Client: The target is an IrrE N-terminal-like domain-containing protein from Leuconostoc, possibly just one domain of it. The site is a mostly helical surface with adjoining loops, and the binder is a nanobody.

Target sequence: MLKKTEQRPSFKSDAIQEYFERIIYQNKLTILHLHGSAYDPDVVNLNKRVIIINCNYETHFSYDFRVAHEIAHLLHQLSSSNYHRNYFAKVTIEKRAHIDAIQLLLDFYFADLTSQKWRWDNRFNFINTFGLGPLTHLVERLLTPIKKVCE

Starting nanobody: QVQLVETGGGLVQPGGSLRLSCTASGFISIFDSLNWVRQAPGKGLEWLSRIILIAGEIKYADSVKGRFTISRDNAKNTLYLQMNSLQPDDTAVYFCARIPIGLNPTPGAADSWGQGTQVTVSS

Modelled complex:
């Protein structure tokens, strides 16, 4: 359906754009928009430090998650020599980008210093705001406080 | 693996000032926050302030707003806590802690800790 702007009372859309603009500025990145095919995903160009959002890309992920995801891709690839050399070499770059993108969005969405219980209780509002239904399990894992699971 | 080392604690008179340092070694992700936490004698851990590395955003607990200032020196990979107008109830061990962004900055969310530095405010 047409607009989910009725969820704006939890945060304003220009507030998240300001959040991304600060990150983009501080990390010397550029964001560009193009109109590719419906199947061309968003991409990054490491050498140019550019994020390219395909406005025609057919996905149920929100625009804001897509931006956060490409930011995560670019910033991890800028440090890729360390990333590819450690024992996490089997972890897919895409899965790491999902984790980092969700963490950026969580930090923005719950910027007021709310309790962990409050964040947990409101996780589905967060998920719906950013179109993260397919990644619900990951959001829930990231909202769980630190535990040392050794067994 | 990251190691955090706090320095700069000591004895100070009420109304005085101290600057604490936290030097990080090893890998710190730009998707982390660095935090100051303290523990007064006989009390639990109290979160004081943080800086989010990717965005540079700073937040303070209400109890220290206006008196404490967090800052960072990227070249030295060091986080500072400037503490002014110190009072006897600021006496505590002060810790530096790493918390992944997106979690509420409580002691339970930290995944790495320094050894702490003692601050004593006494006449």
């Amino acid at each position: 359906m047409l607009k989910k702007t009725e969820q704006r009372p939890s945060f304003k859309s220009d507030a998240i754009q300001e959040y991304f603009e600060r990150i983009i500025y501080q990390n010397k990145l550029t964001i560009l928009h193009l109109h590719g095919s419906a199947y061309d995903p968003d991409v990054v160009n490491l050498n140019k430090r550019v994020i390219i959002i395909n406005c025609n890309y057919e996905t149920h992920f929100s625009y804001d998650f897509r931006v956060a995801h490409e930011i995560a891709h670019l910033l991890h690839q800028l440090s890729s020599s360390n990333y590819h050399r450690n024992y996490f070499a089997k972890v897919t770059i895409e899965k790491r980008a999902h984790i980092d993108a969700i963490q950026l969005l969580l930090d923005f969405y719950f910027a007021d210093l709310t309790s962990q219980k409050w964040r947990w209780d409101n996780r589905f509002n967060f998920i719906n705001t950013f179109g993260l239904g397919p990644l619900t399990h990951l959001v829930e894992r990231l909202l769980t406080p630190i535990k040392k699971v050794c067994e | 693996q990251v190691q955090l080392v706090e320095t700069g604690g000591g004895l100070v008179q009420p109304g005085g000032s101290l600057r604490l340092s936290c030097t990080a070694s090893g890998f710190i992700s730009i998707f982390d926050s660095l935090n100051w936490v303290r523990q007064a004698p006989g009390k639990g851990l109290e979160w004081l302030s943080r800086i989010i590395l990717i965005a540079g955003e700073i937040k303070y607990a209400d109890s220290v707003k206006g008196r404490f200032t967090i800052s960072r020196d990227n070249a030295k990979n060091t986080l500072y806590l400037q503490m002014n107008s110190l009072q006897p109830d600021d006496t505590a061990v002060y810790f530096c802690a790493r918390i992944p962004i997106g979690l509420n900055p409580t002691p339970g969310a930290a995944d790495s800790w320094g050894q702490g530095t003692q601050v004593t405010v006494s006449s």

How do the two meet?

Consultant: Every structure and binding outcome here is a computed prediction, untested by experiment. Numbering runs sequentially along each chain, not by an antibody scheme.

In the binder's CDR1 loop, I30 rests on target L75, and F31 sits against target A72, H76, D100 and L104. In CDR2, R50 forms a salt bridge with target D107, while I54 lies against target I23, L75 and L104. CDR3 reaches from target Q103 across to T114 and R119.

Client: What happens with R50→Q in CDR2 and N104→S in CDR3?

Consultant: Computed binding goes down sharply. In the starting design, R50 pairs with target D107 and N104 hydrogen-bonds to the backbone of target T114. The variant cannot be placed reliably, so its contacts are unknown. Glutamine lacks the charge for a salt bridge, but either substitution could be responsible.

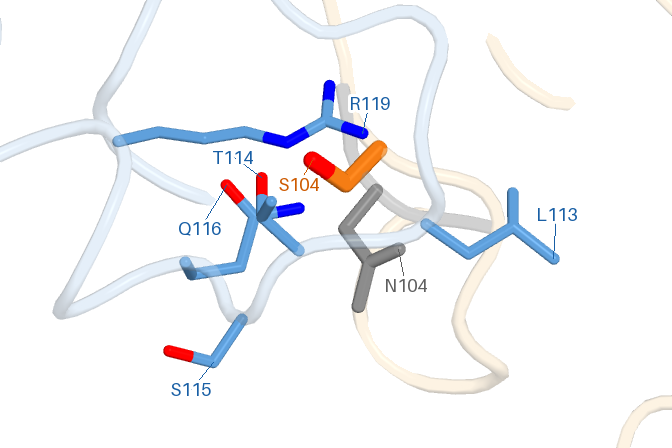
N104→S is overlaid on the earlier pose, with the old side chain gray, the new one orange, and target residues including T114 and R119 blue. Only one of the repeated predictions is pictured each time, with dashes for its possible hydrogen bonds; some don't hold up in repeat predictions, and the text doesn't count them.

Client: And E57→D in CDR2 with L103→D in CDR3?

Consultant: A large predicted loss, with no dependable binding geometry. Binder E57 starts near the like-charged target D107, and aspartate keeps that charge. Binder L103 only brushes target R119 and L142. An added acid may be unwelcome there, though the pair doesn't isolate it.

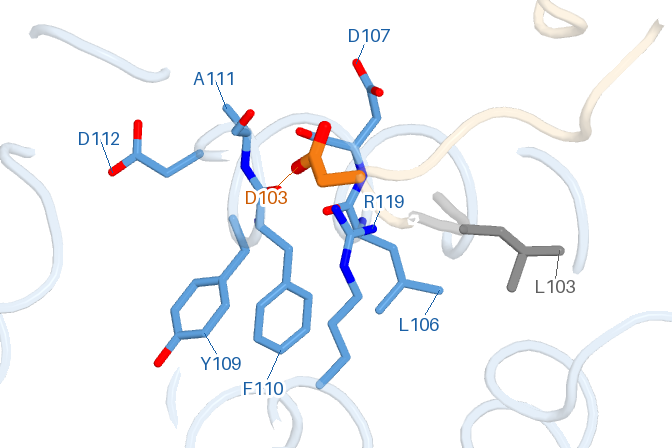
L103→D is overlaid on the earlier pose near target L106, D107 and R119.

Client: What about K59→I in CDR2 and A110→F in CDR3?

Consultant: These are expected to hurt badly. K59 grazes target A111 and L113, and binder A110 grazes target I146. With hydrophobic replacements, the nanobody has no convincing placement. Such faint original contacts don't explain so large a drop.

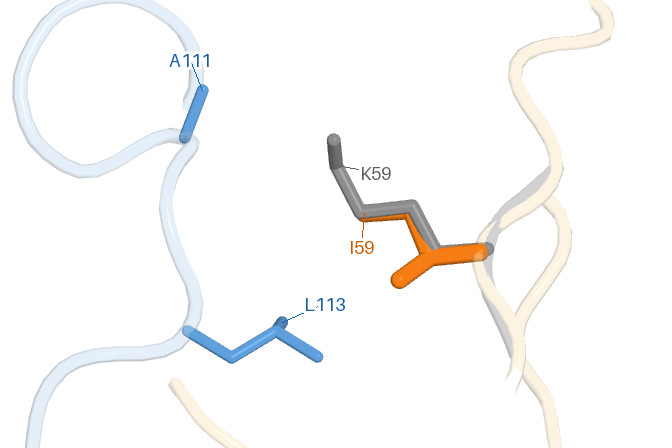
K59→I is overlaid on the earlier pose beside target A111 and L113.

Client: How does R50→V fare with I101→V in CDR3?

Consultant: The predicted effect is strongly negative, so the start remains the best design so far. Valine cannot replace R50's salt bridge, and it shortens the side chain with which I101 meets target Q103, L104 and D107. Both may loosen the hold on that helix, but there is no trustworthy pose to check.

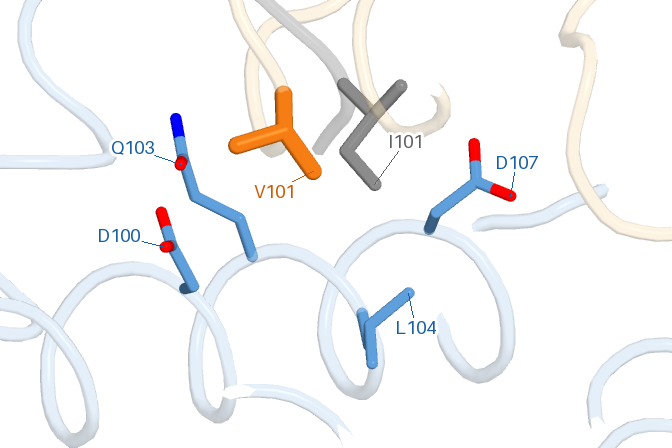
I101→V is overlaid on the earlier pose against target Q103, L104 and D107.

Client: What do E57→T and L103→Q do?

Consultant: Computed binding goes up substantially. T57 removes the negative charge near target D107 and settles against target R22. Binder Q103 hydrogen-bonds to the backbone of target L142, which a leucine side chain cannot do. Elsewhere, F31 gains contact with target L75, A55 meets target R22, and K59 forms a salt bridge with target D112.

Less repulsion and the new hydrogen bond plausibly both contribute. This becomes the best design so far, and both substitutions carry forward.

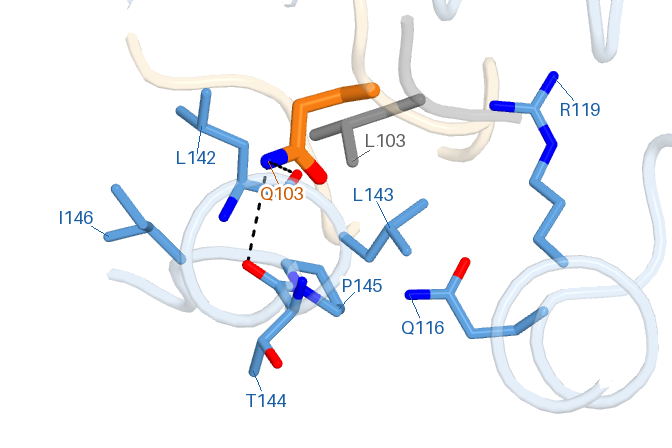
L103→Q is shown with target R119, L142 and I146.

Client: From there, what about I30→R in CDR1 and G102→M in CDR3?

Consultant: A steep predicted loss. I30 now only skims target N27, while G102 lies lightly against target Q103, L106, D107 and R119. There may be no room for a side chain where glycine sits, although the variant's placement is too uncertain to confirm that.

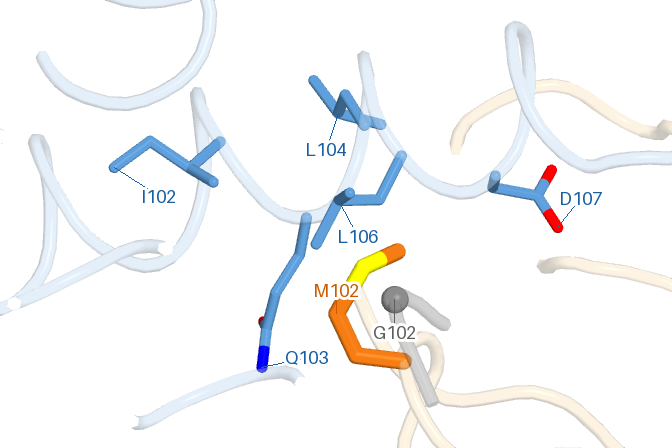
G102→M is shown beside target Q103, L106 and D107.

Client: And P100→M with A109→R, both in CDR3?

Consultant: Computed binding goes down. M100 makes fuller contact with target Q103 than proline does, and R109 lies along target P145 and I146, where alanine scarcely reaches I146. The added contacts don't explain the loss. Proline may help shape the loop, but that is conjecture.

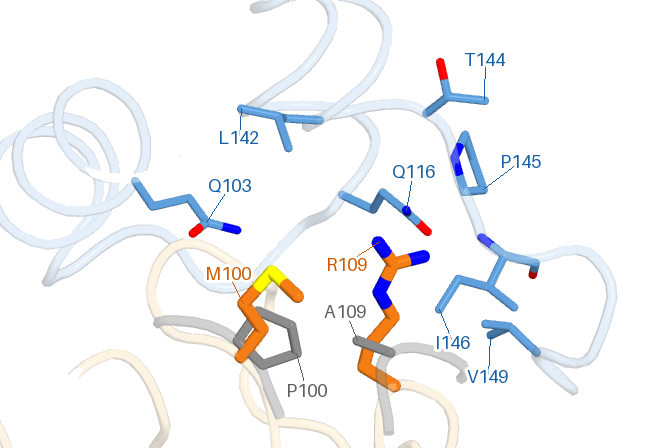
P100→M and A109→R appear with target Q103, P145 and I146.

Client: What if the binder takes Q103→I and A110→I?

Consultant: Predicted binding is essentially unchanged, so neither is kept. I103 gives up the hydrogen bond to target L142, and position 110 has no lasting contact either way. R50 switches its salt bridge from target D107 to D112, K59 leans on target D112, and framework W47 meets target L113, while N104 loses packing against target T114. These shifts may offset one another.

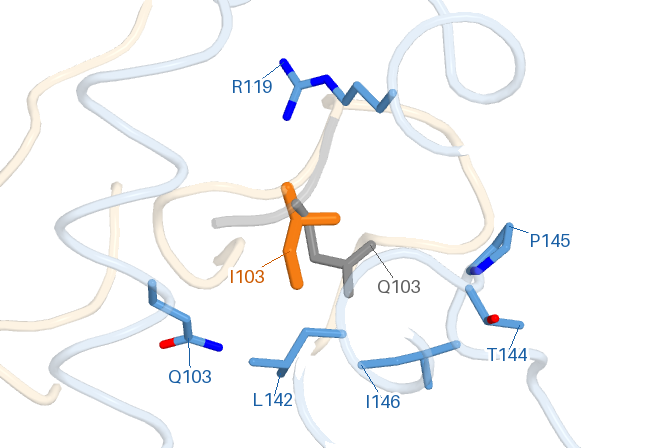
Binder Q103→I is shown with target Q103, R119 and L142.

Client: How about I30→P and F31→Y in CDR1?

Consultant: That pair is expected to hurt severely. I30 is peripheral, but F31 nestles among target A72, L75, H76, D100 and L104. Tyrosine's hydroxyl may fit poorly there, or proline may distort the loop. No reliable complex emerges to distinguish these possibilities.

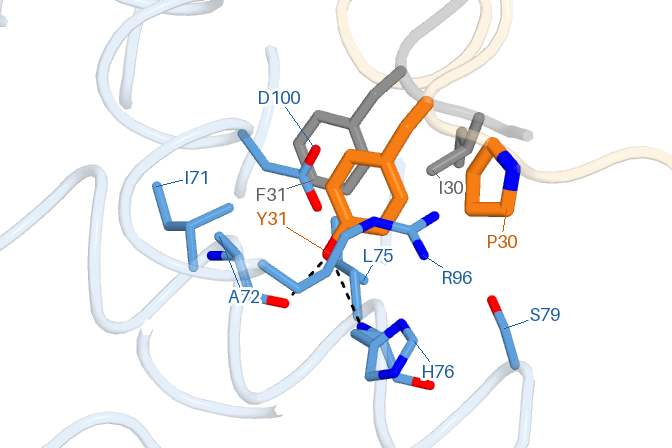
I30→P and F31→Y appear with target A72, L75, H76 and D100.

Client: And F31→H with Q103→F?

Consultant: Computed binding goes far down, leaving no credible pose. Histidine puts a smaller, more polar ring into F31's largely hydrophobic patch, while phenylalanine cannot make binder Q103's hydrogen bond to target L142. Separate regions change together, so their shares are unclear.

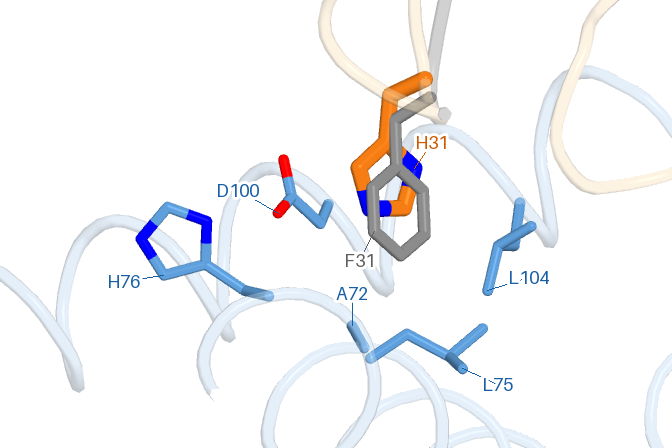
F31→H is shown among target A72, L75 and L104.

Client: What comes of F31→N and G102→L?

Consultant: The predicted effect is heavily negative. Asparagine removes the ring that covers target L75 and L104, and leucine adds bulk where glycine approaches target L106 and D107. Lost packing and crowding are both plausible, but the new contacts cannot be assigned.

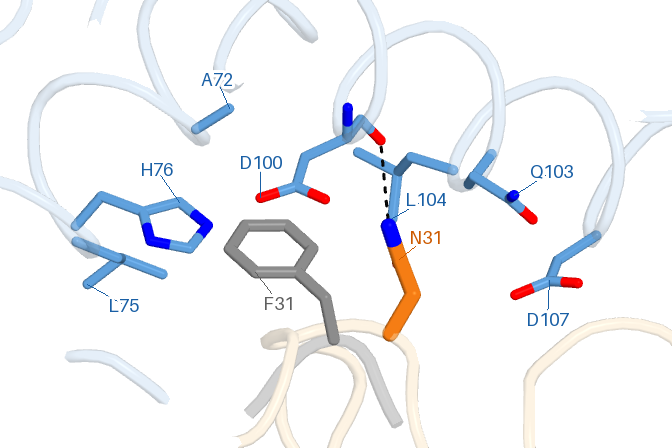
F31→N is shown with target L75, D100 and L104.

Client: What about I58→T in CDR2 with N104→S?

Consultant: A predicted gain, making this the best design so far. Position 58 has no persistent target contact before or after. S104 keeps asparagine's hydrogen bond to the target T114 backbone and its packing against R119, but loses the hydrogen bonds to target Q116 and R119. A55's packing against target R22 and K59's salt bridge also go.

The contacts don't account for the gain. Still, serine's acceptability here suggests that R50→Q was the greater problem in their earlier pairing.

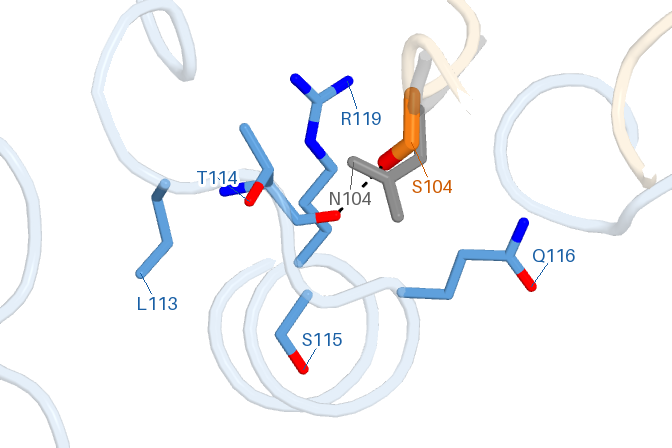
N104→S is shown beside target T114, Q116 and R119.

Client: With those carried forward, what do Q103→L and S104→N do?

Consultant: Computed binding goes down markedly. Both restore starting residues. L103 loses the hydrogen bond to target L142 and makes only glancing contacts. N104 still bonds to target T114 but shifts its packing there from R119, while binder P105 loses its contact with T114. Since the design with isoleucine at 103 holds level, the missing hydrogen bond is probably not the whole explanation.

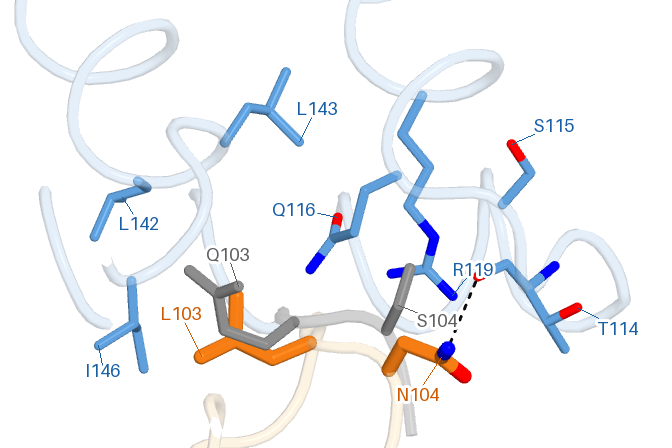
Q103→L and S104→N appear with target T114, R119 and L142.

Client: How does F31→Y do alongside G102→K?

Consultant: A major predicted loss, without a well-defined complex. Tyrosine adds a hydroxyl where F31 meets target A72, L75, D100 and L104. Lysine adds a long, charged chain where G102's backbone hydrogen-bonds to target R119. Every design altering either position fares poorly, which suggests tight constraints, though neither is changed alone.

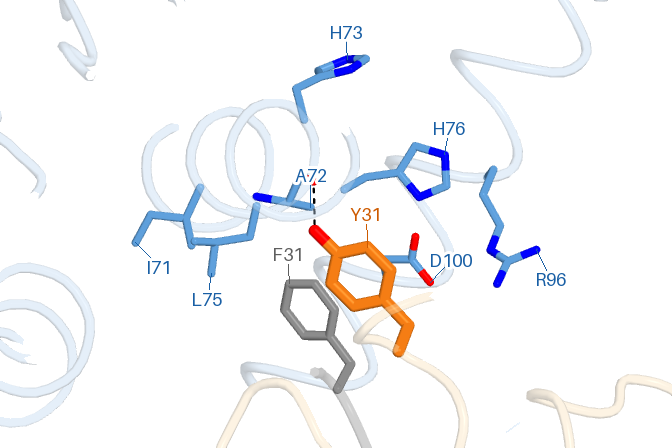
F31→Y is shown among target A72, L75 and D100.

Client: And A55→S in CDR2 with P105→A in CDR3?

Consultant: The predicted effect is neutral, and neither carries forward. S55 engages target R22 more closely than alanine does, adding a backbone hydrogen bond, and T57 also bonds to R22. A105 loses proline's contact with target T114, though S104 picks up packing there, and F31 slips off target L75. Gains and losses seem to cancel.

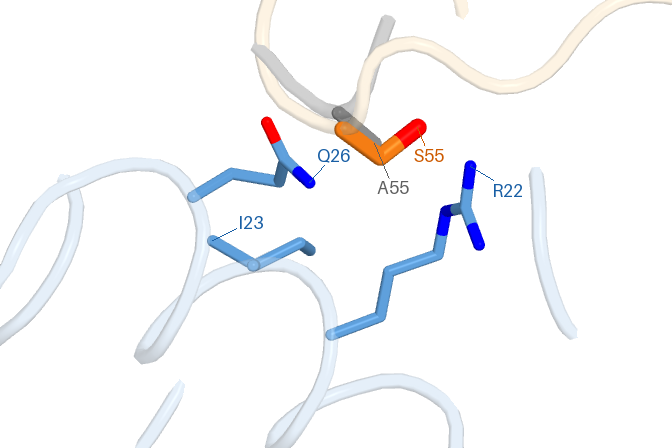
A55→S is shown with target R22, I23 and Q26.

Client: What about Q103→Y and G108→D in CDR3?

Consultant: They are expected to hurt. Y103 lies against target L142 and I146 and makes a backbone hydrogen bond to target R119, but glutamine's bond to L142 is gone. D108 just skims target I146, much as glycine does. The ring may suit this spot less well than glutamine, though the contacts alone don't settle it.

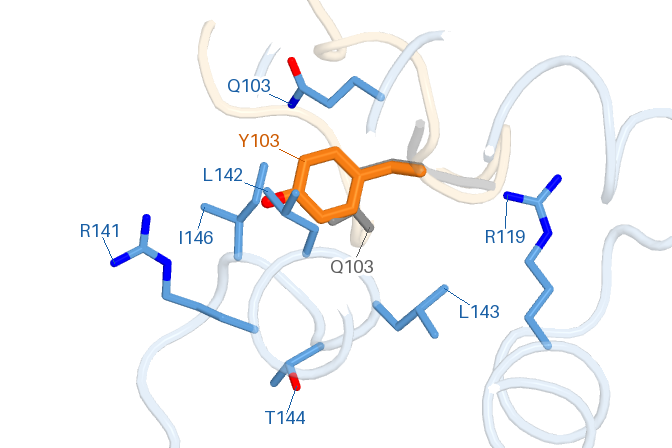
Binder Q103→Y is shown near target R119, L142 and I146.

Client: And S104→P with G108→D?

Consultant: Computed binding goes up, and both substitutions are kept. P104 gives up serine's hydrogen bond to target T114 but fits against target T114, Q116 and R119. Its ring may also steady the loop. Position 108 moves from faint contact with target P145 and I146 to faint contact with Q116. Because G108→D appears in both a loss and a gain, proline is the likelier contributor, but it is not isolated.

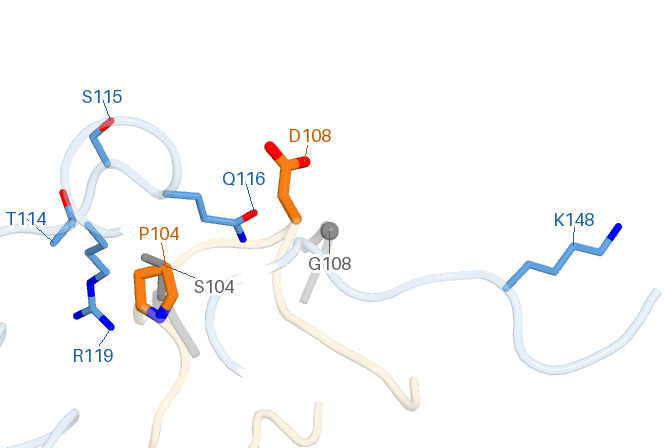
S104→P and G108→D appear with target T114, Q116 and R119.

Client: On that design, what do I101→A and A109→S do?

Consultant: Computed binding holds about level, so the best design so far stands. A101 keeps contact with target Q103 and adds a backbone hydrogen bond to it, but no longer reaches target L104 or D107. S109 stays marginal, near target Q116.

R50's salt bridge and I54's contact with target L104 disappear. In possible compensation, I52 meets target D107, A55 meets target I23, and K59 pairs with target D112.

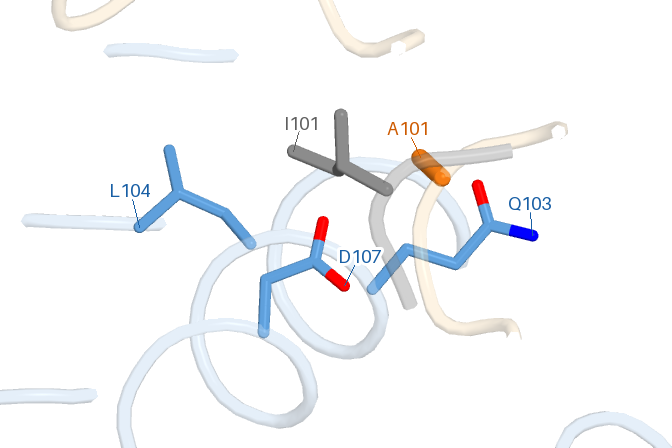
I101→A is shown against target Q103, L104 and D107.

Client: Which design comes out best overall?

Consultant: The one carrying E57→T, I58→T, L103→Q, N104→P and G108→D. It shows a large predicted gain over the start, and its interface is modelled with confidence.

Its sequence: QVQLVETGGGLVQPGGSLRLSCTASGFISIFDSLNWVRQAPGKGLEWLSRIILIAGTTKYADSVKGRFTISRDNAKNTLYLQMNSLQPDDTAVYFCARIPIGQPPTPDAADSWGQGTQVTVSS

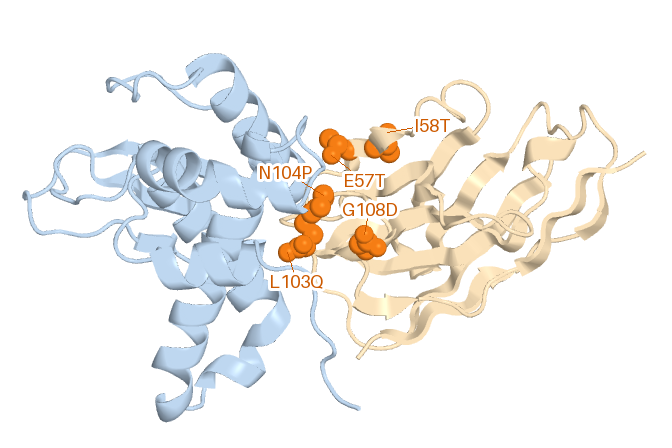
The whole final complex shows the target in pale blue and the binder in pale orange, with side chains that differ from the start as orange spheres.

Client: So what does this target want from a binder?

Consultant: The predictions favor a hydrophobic core, with binder F31 and I54 covering target L75 and L104, and I101 alongside, although alanine is tolerated there in one pairing. Near target D107 they favor a positive R50 and a small, neutral residue at 57, with threonine resting against target R22.

In CDR3, they favor glycine at 102, whose backbone bonds to target R119, and glutamine at 103, which reaches the backbone of target L142. At binder 104, a compact side chain does well against target T114 and R119, with proline in the top design.

They argue against replacing F31, even with another ring, adding bulk at 102, removing R50's charge, or placing acids at binder 57 and 103. Those cautions rest on paired substitutions. Extra contact alone is no guide either, since larger side chains at binder 100 and 109 touch more of the target yet lower computed binding.